# A helical minibinder against a Streptomyces DUF3224 protein

The target is a DUF3224 domain-containing protein from Streptomyces, or possibly one domain of it. Its site spans several β-strands and adjoining loops, with a mixture of nonpolar and polar groups.

Target sequence: MSDEVIGELRNTVNATRVVSVENDTVVLELSAAGTGQFLGQAVTDFGTHVSTRYLDGTESASAQIVITSESGQGQLVLVGSATGEVGAGGTVTFKGMVTARAPEGPFAELNGKALLGESVVDPDGIAVHHYRRY

Starting minibinder, 77 residues: STTPEQRRRYVEILESGMSRAELVEGIQEALRRNGDASEDEEEVAGMSRAELIAFLGRNADRIDPLNVLEVLKEIQS

All structures and effects on binding described here come from computer modelling, not measurement. In each round, a script edits the template, meaning the best design so far, and the variant replaces it only if predicted to bind better. Target residues are labelled as such; all others belong to the binder.

## Helices 1 and 5 against the strands

Round 1 makes p.Glu15Asp/p.Leu66Phe. Glu15, in helix 1, grazes target Pro123, while Leu66, in helix 5, rests on target Val21. Predicted stability is essentially unchanged, and the template stays. Both contacts persist, and Tyr10 gains a hydrogen bond to the backbone of target Asn23, apparently without net benefit.

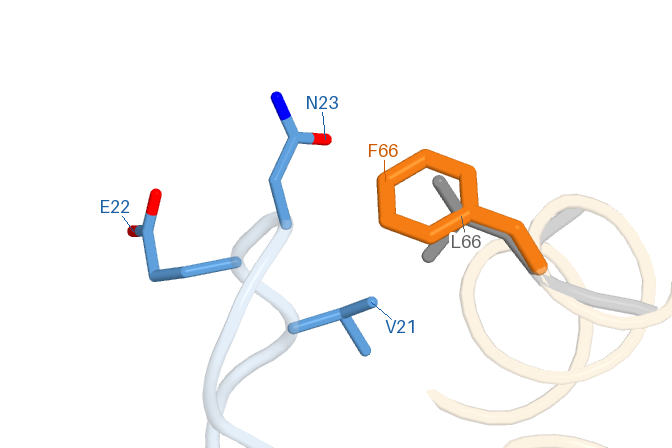
The p.Leu66Phe edit beside target Val21, Glu22 and Asn23, with the old side chain gray, the new one orange and target residues blue. In every panel, a dashed line is a polar contact in that particular model; the text counts only contacts that most of the models share.

Round 2 tests p.Arg9Asn/p.Tyr10Phe in helix 1. Arg9 hydrogen-bonds to the backbone of target Tyr54 and lies against target Leu55 and Gly57; Tyr10 covers target Val26 and Leu55. The pair is predicted to destabilize the complex greatly. No reliable pose emerges. Asparagine may lack arginine's reach, although losing the tyrosine hydroxyl could also matter.

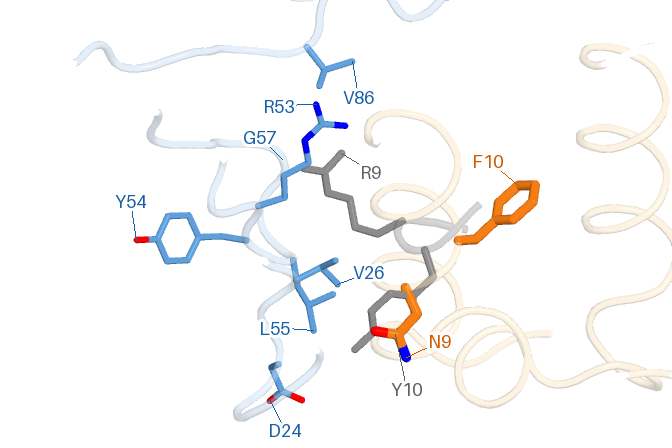
The p.Arg9Asn/p.Tyr10Phe edits overlaid on the template's pose, near target Val26, Tyr54, Leu55 and Gly57.

Round 3 brings p.Leu69Asp/p.Lys73Glu to helix 5, where Leu69 meets target Val26 and Lys73 lies along target Val18, Val19 and Ser20. A much weaker binder is expected, and the model cannot place it with confidence. Stripping water from two carboxylates against this valine-rich surface is probably costly.

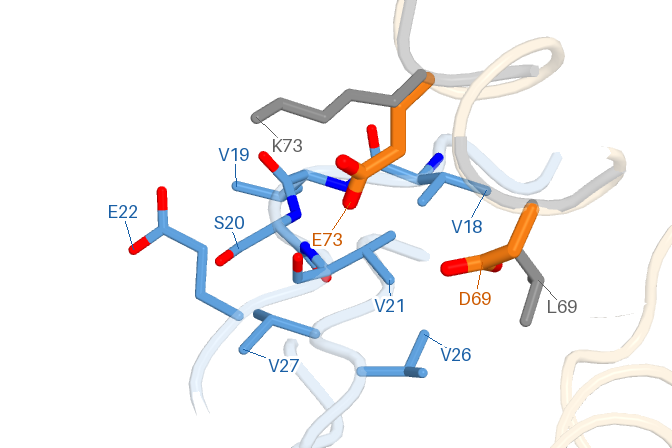
The p.Leu69Asp/p.Lys73Glu edits overlaid on the template's pose, near target Val18, Val19, Ser20 and Val26.

## The polar rim

Round 4 makes p.Glu12Asp/p.Glu70Lys. Glu12, in helix 1, has no lasting target contact; Glu70, in helix 5, leans on target Val21. These edits are predicted to stabilize the complex, and both enter the template. Asp12 remains free, Lys70 keeps the valine contact, and the Ser16 backbone gains a hydrogen bond to target Arg53. Lysine may suit the nearby acidic target residues Glu22 and Asp24, though no salt bridge appears and neither edit is tested alone.

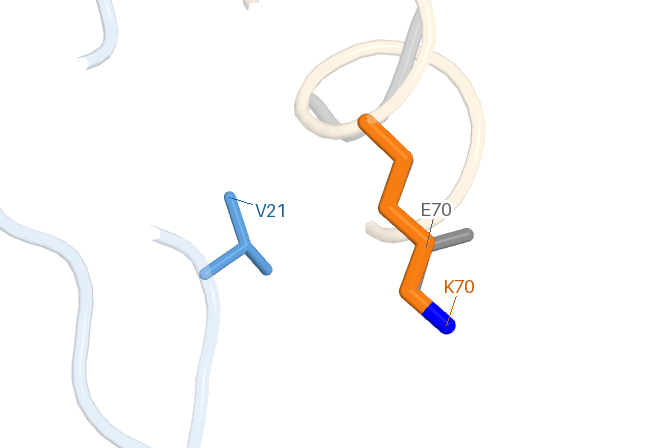
The p.Glu70Lys edit beside target Val21.

Round 5 tests p.Arg49His/p.Lys70Glu. Arg49, in helix 4, hydrogen-bonds to the backbone of target Pro123 and forms a salt bridge with target Asp124; Lys70 touches target Val21. The variant is expected to be a weaker binder. His49 only brushes the proline, and although Glu70 still meets the valine, Leu66 no longer does. The new Ser16 backbone bond also disappears. Losing positive charge against an acidic target plausibly contributes.

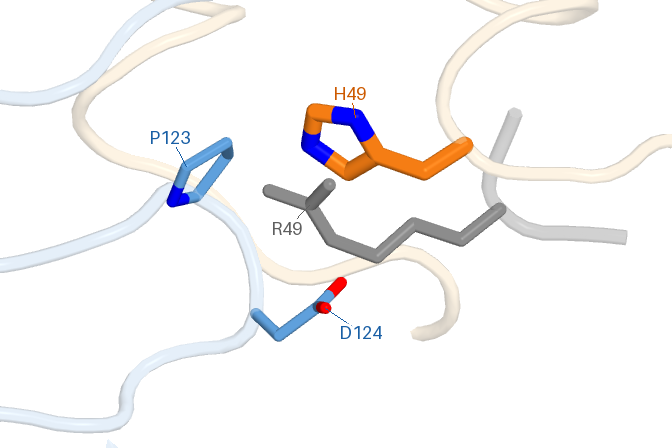
The p.Arg49His edit beside target Pro123 and Asp124.

Round 6 introduces p.Gln6Glu/p.Glu22Gln. Gln6, in helix 1, rests on target Leu55, while Glu22, in helix 2, touches target Thr16 and hydrogen-bonds to its backbone. A stronger binder is expected, and it becomes the template. Glu6 keeps the packing and Gln22 the hydrogen bond. Gln76 settles against target Val18 but gives up its bond to target Thr16, and the backbones of Ile13 and Ser16 release target Arg53. These exchanges do not clearly explain the gain; perhaps a neutral amide, able to donate and accept hydrogen bonds, better suits the target backbone.

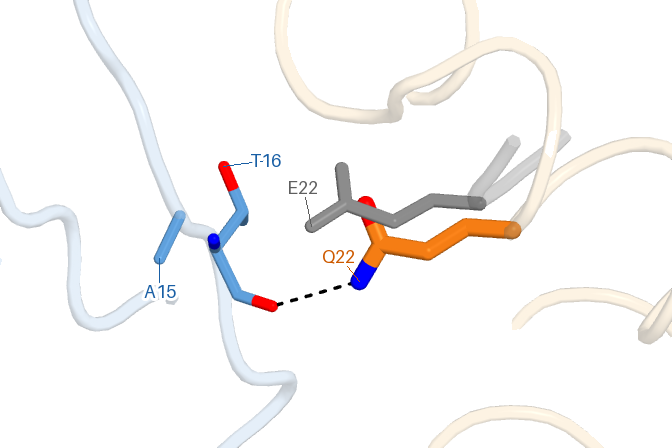
The p.Glu22Gln edit beside target Ala15 and Thr16.

Round 7 applies p.Asp12Glu/p.Gln22Glu. Asp12 has no regular partner on the target, and Gln22 bonds to the backbone of target Thr16. The change is predicted to destabilize the complex. Glu12 stays free, Glu22 touches the threonine without that bond, and Gln76 returns to its earlier contacts. Being at the interface, position 22 is the likelier cause.

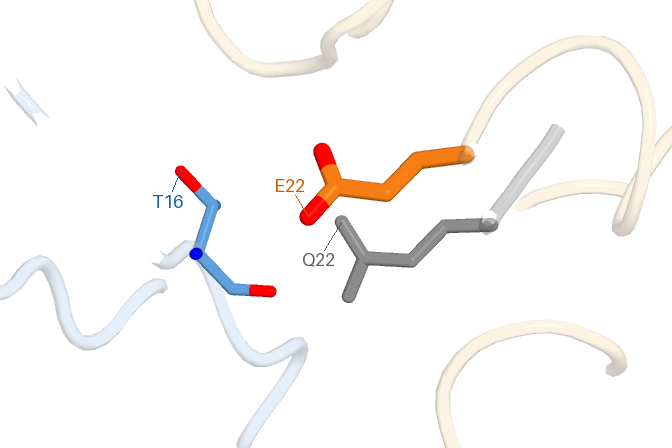
The p.Gln22Glu edit beside target Thr16.

## The valine-rich strands and the surroundings of target Arg53

Round 8 makes p.Leu66Ala/p.Lys73Arg. Leu66 contacts target Val21, and Lys73 spans target Val18 to Ser20. The result is expected to be a weaker binder. Ala66 scarcely reaches its valine and Arg73 misses target Ser20, although Tyr10 bonds to the backbone of target Asn23. Thinner packing along helix 5 is a likely explanation.

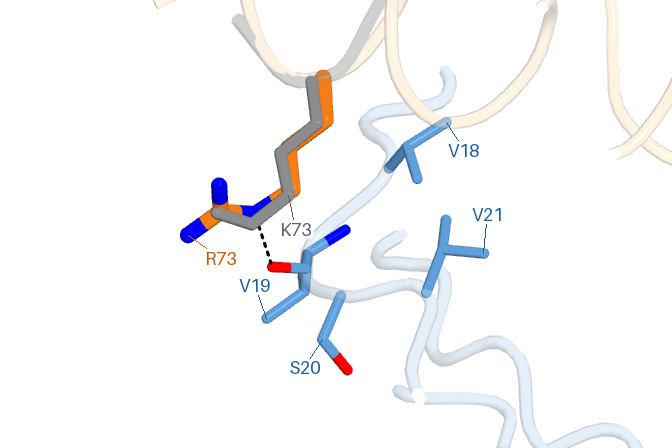
The p.Lys73Arg edit along target Val18, Val19, Ser20 and Val21.

Round 9 alters two loop positions with p.Met18Phe/p.Asp64Ser. Met18 nestles among target Thr16, Val18 and Leu28, whereas Asp64 makes no persistent contact. The variant is expected to bind about as well as the template, which is retained. Phe18 meets the same partners, Ser64 stays free, and Ser16 bonds to target Arg53 through its backbone instead of its side chain. The patch seems to accept another large nonpolar group.

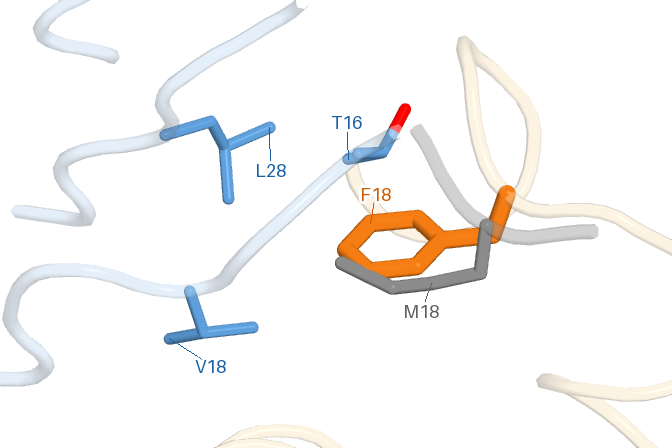
The p.Met18Phe edit among target Thr16, Val18 and Leu28.

Round 10 tests p.Ser16Pro/p.Leu72Met. Ser16, late in helix 1, hydrogen-bonds to target Arg53; Leu72, in helix 5, skims target Val18. Marked destabilization of the complex is predicted. Met72 remains peripheral, and Pro16 trades the hydrogen bond for contact with target Gly90. Arg9 loses target Tyr54 and Gly57, while Ile13 leaves target Val26 and gains a backbone bond to target Arg53. Proline, lacking both a hydroxyl and an amide hydrogen, may disturb how helix 1 sits.

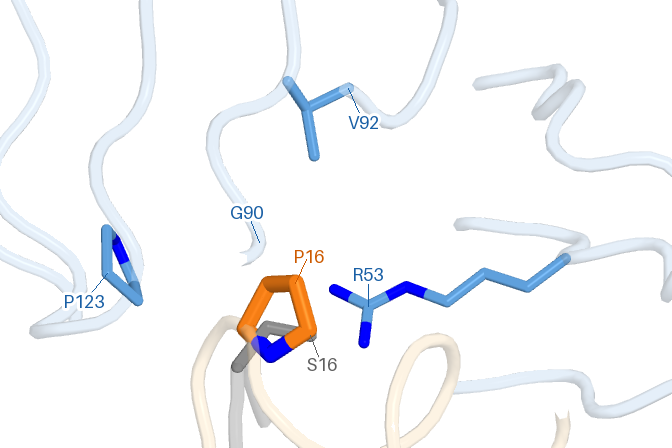
The p.Ser16Pro edit near target Arg53, Gly90, Val92 and Pro123.

Round 11 places p.Ile13Met/p.Gly17Asp in helix 1. Ile13 presses against target Val26 and Arg53, and the Gly17 backbone bonds to target Thr16. This variant is expected to be a far weaker binder. Yet those contacts survive, Met13 adds target Leu55, and Asp17 adds target Leu28 and a salt bridge to target Arg53. Meanwhile Arg9 moves its hydrogen bond from target Tyr54 to Leu55 and loses target Gly57. The new side chains may nudge the helix out of place, at a cost that extra contacts cannot repay.

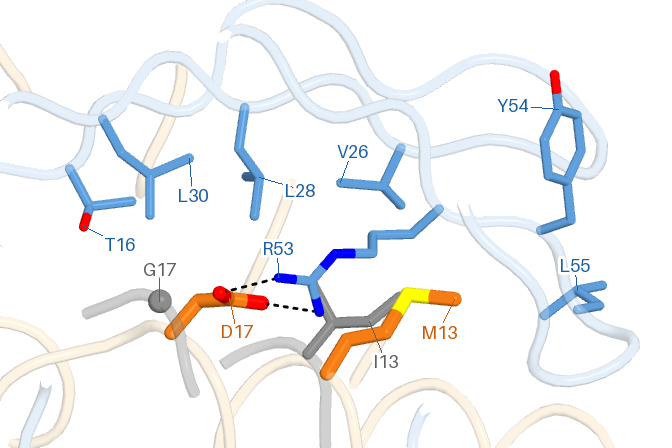
The p.Ile13Met/p.Gly17Asp edits near target Thr16, Val26, Leu28, Arg53 and Leu55.

Round 12 makes p.Leu66Ile/p.Lys70Trp, at two residues that both touch target Val21. The edits are predicted to destabilize the complex. Both replacements still meet the valine, and Tyr10 gains a bond to the backbone of target Asn23, so the contacts leave the result unexplained. Loss of lysine's charge would be consistent with rounds 4 and 5.

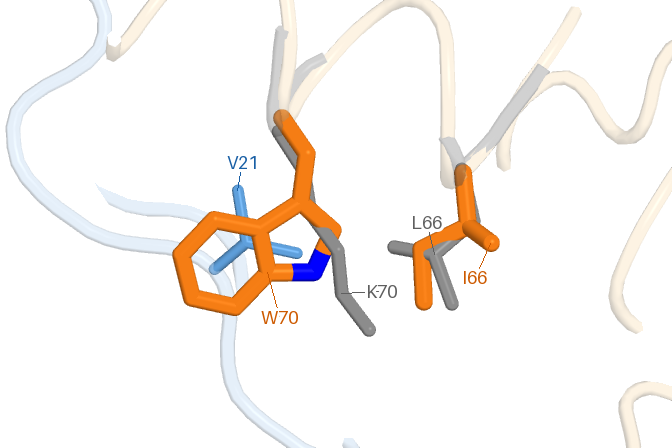
The p.Leu66Ile/p.Lys70Trp edits around target Val21.

## Helix 1 and the loop that follows

Round 13 introduces p.Arg9Tyr/p.Ile13Gln. Arg9 engages target Tyr54, Leu55 and Gly57, and Ile13 sits on target Val26 and Arg53. The complex is predicted to be severely destabilized. The binder shifts, neither new residue holds a contact, and Glu6 and Tyr10 both leave target Leu55. Replacing a flexible hydrogen-bond donor while making a nonpolar contact polar probably unseats the helix.

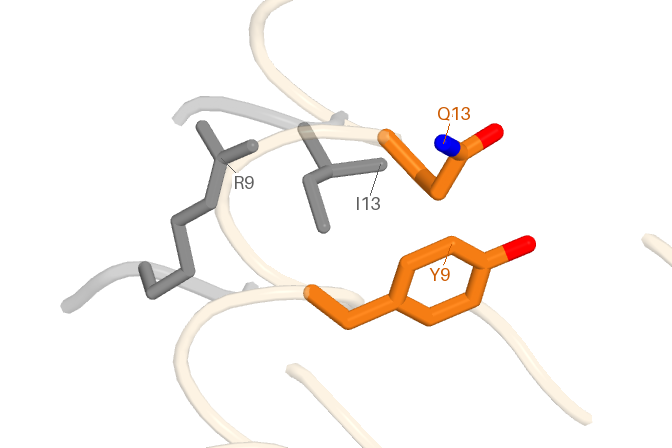
The p.Arg9Tyr/p.Ile13Gln edits, with the template overlaid on the variant's pose.

Round 14 tests p.Arg9Leu/p.Met18Gln. Arg9 reaches the backbone of target Tyr54 alongside target Leu55 and Gly57; Met18 covers target Thr16, Val18 and Leu28. A much weaker binder is expected. Leu9 retains only target Leu55, Gln18 hardly meets its patch, and Gln76 stops packing against target Val18. Both edits may contribute, since leucine's side chain cannot hydrogen-bond and glutamine is a poor match for nonpolar neighbours.

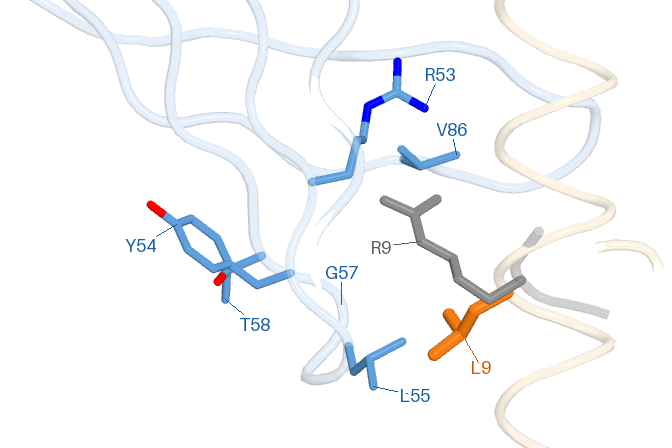
The p.Arg9Leu edit near target Tyr54, Leu55 and Gly57.

Round 15 applies p.Gly17Ser/p.Met18Leu where helix 1 ends. Gly17 bonds through its backbone to target Thr16, and Met18 touches target Thr16, Val18 and Leu28. Destabilization of the complex is predicted. Ser17 keeps the backbone bond and adds a hydrogen bond to target Arg53, but Leu18 reaches only the threonine. Branched leucine seems to lack methionine's reach, and a side chain at position 17 may itself be unwelcome.

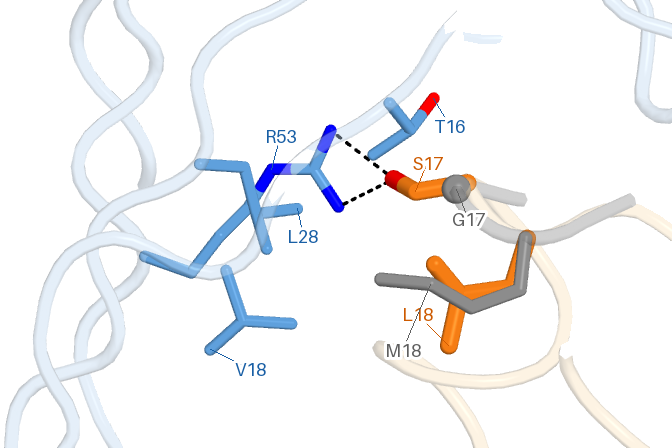
The p.Gly17Ser/p.Met18Leu edits near target Thr16, Val18, Leu28 and Arg53.

Round 16 makes p.Met18Phe/p.Gln22Glu. Met18 occupies the same patch, and Gln22 bonds to the backbone of target Thr16. The variant is expected to be a weaker binder. Both positions keep their contacts, and helix 1 gains backbone bonds to target Arg53 and Pro123, but Ser16 loses its side-chain bond and Gln76 its packing against target Val18. Because Phe18 is tolerated in round 9, the charge of Glu22 is the likelier cause, echoing round 7.

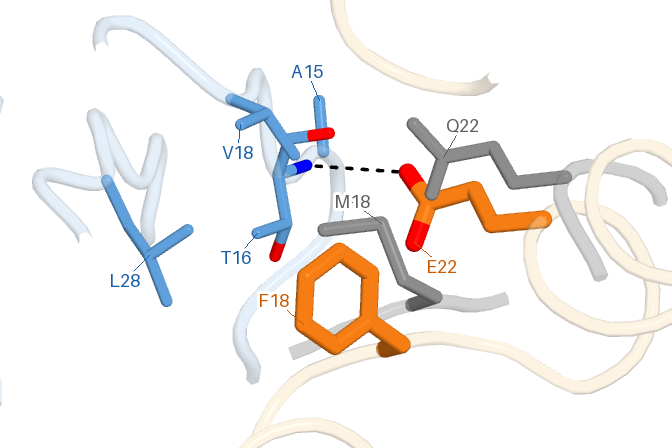
The p.Met18Phe/p.Gln22Glu edits near target Ala15, Thr16, Val18 and Leu28.

## Helix 5 and its neighbours across the interface

Round 17 tests p.Ser16Gln/p.Lys73Tyr. Ser16 hydrogen-bonds to target Arg53, and Lys73 runs along target Val18 to Ser20. Together the edits are predicted to destabilize the complex sharply. Gln16 turns to target Val92 and the backbone of target Gly90, Tyr73 misses target Ser20, and Gln76 loses its packing against target Val18. Neither larger side chain appears to reproduce the original fit.

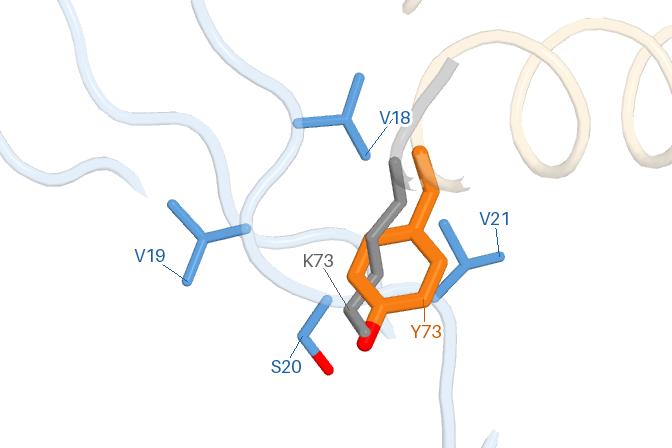
The p.Lys73Tyr edit along target Val18, Val19, Ser20 and Val21.

Round 18 introduces p.Met18Leu/p.Leu69Ser. Met18 lies on target Thr16, Val18 and Leu28, while Leu69 bridges target Val21 and Val26. A far weaker binder is expected, with no dependable bound arrangement. As in round 3, a polar residue at position 69 probably removes important hydrophobic packing, here compounded by Leu18.

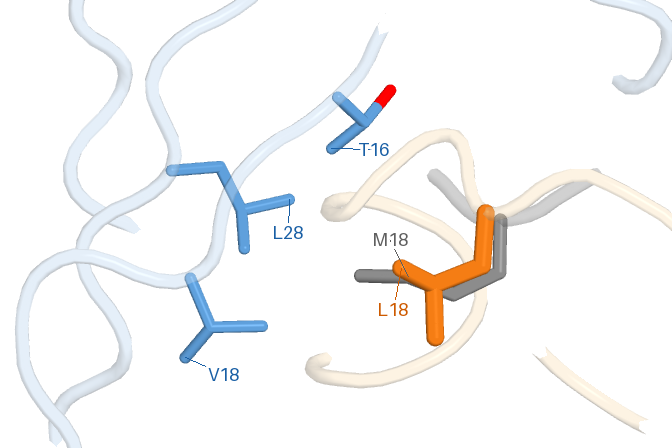
The p.Met18Leu edit overlaid on the template's pose, near target Thr16, Val18 and Leu28.

Round 19 makes p.Tyr10Met/p.Lys73Arg. Tyr10 covers target Val26 and Leu55, and Lys73 follows target Val18 to Ser20. The pair is predicted to destabilize the complex greatly. Met10 loses target Leu55 and Arg73 loses target Val19. Since Arg73 accompanies a milder loss in round 8, the missing aromatic ring may account for much of this one.

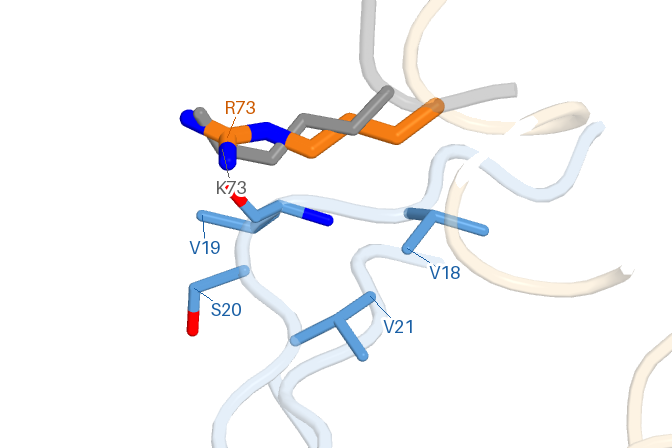
The p.Lys73Arg edit beside target Val18, Val19, Ser20 and Val21.

## The interface as a whole

The best design is the template from round 6, carrying p.Gln6Glu/p.Glu12Asp/p.Glu22Gln/p.Glu70Lys. It is expected to be a much stronger binder than the starting design, and its interface is modelled with confidence.

Final sequence: STTPEERRRYVDILESGMSRAQLVEGIQEALRRNGDASEDEEEVAGMSRAELIAFLGRNADRIDPLNVLKVLKEIQS

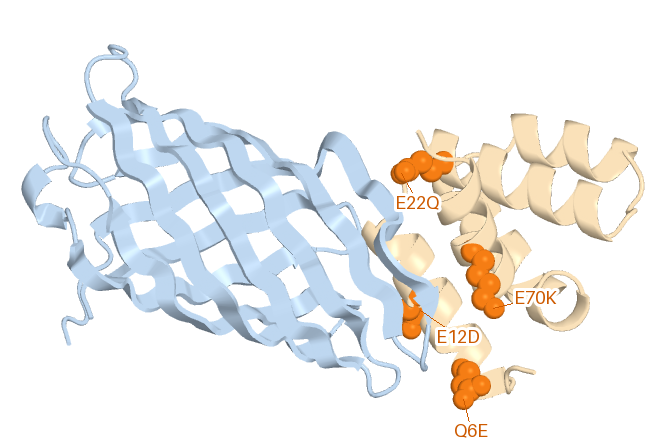
The final complex, with the target pale blue, the binder pale orange and side chains that differ from the start as orange spheres.

Because edits come in pairs, preferences at single positions are inferences. The predictions favor hydrophobic cover for the strands: Tyr10 and Ile13 around target Val26, Leu69 across target Val21 and Val26, a sizeable nonpolar residue at 66, and methionine or phenylalanine at 18. Around this core they favor Arg9 reaching the backbone of target Tyr54, a small Ser16 beside target Arg53, glycine at 17, and Lys73 lying along target Val18 to Ser20. At the rim, they favor neutral Gln22 against target Thr16 and positive charges at 49 and 70.

The predictions disfavor polar replacements at 13, 18 and 69, proline or glutamine at 16, and substitutes for Arg9 or Lys73. They also argue against adding contacts at the expense of the existing fit of helix 1.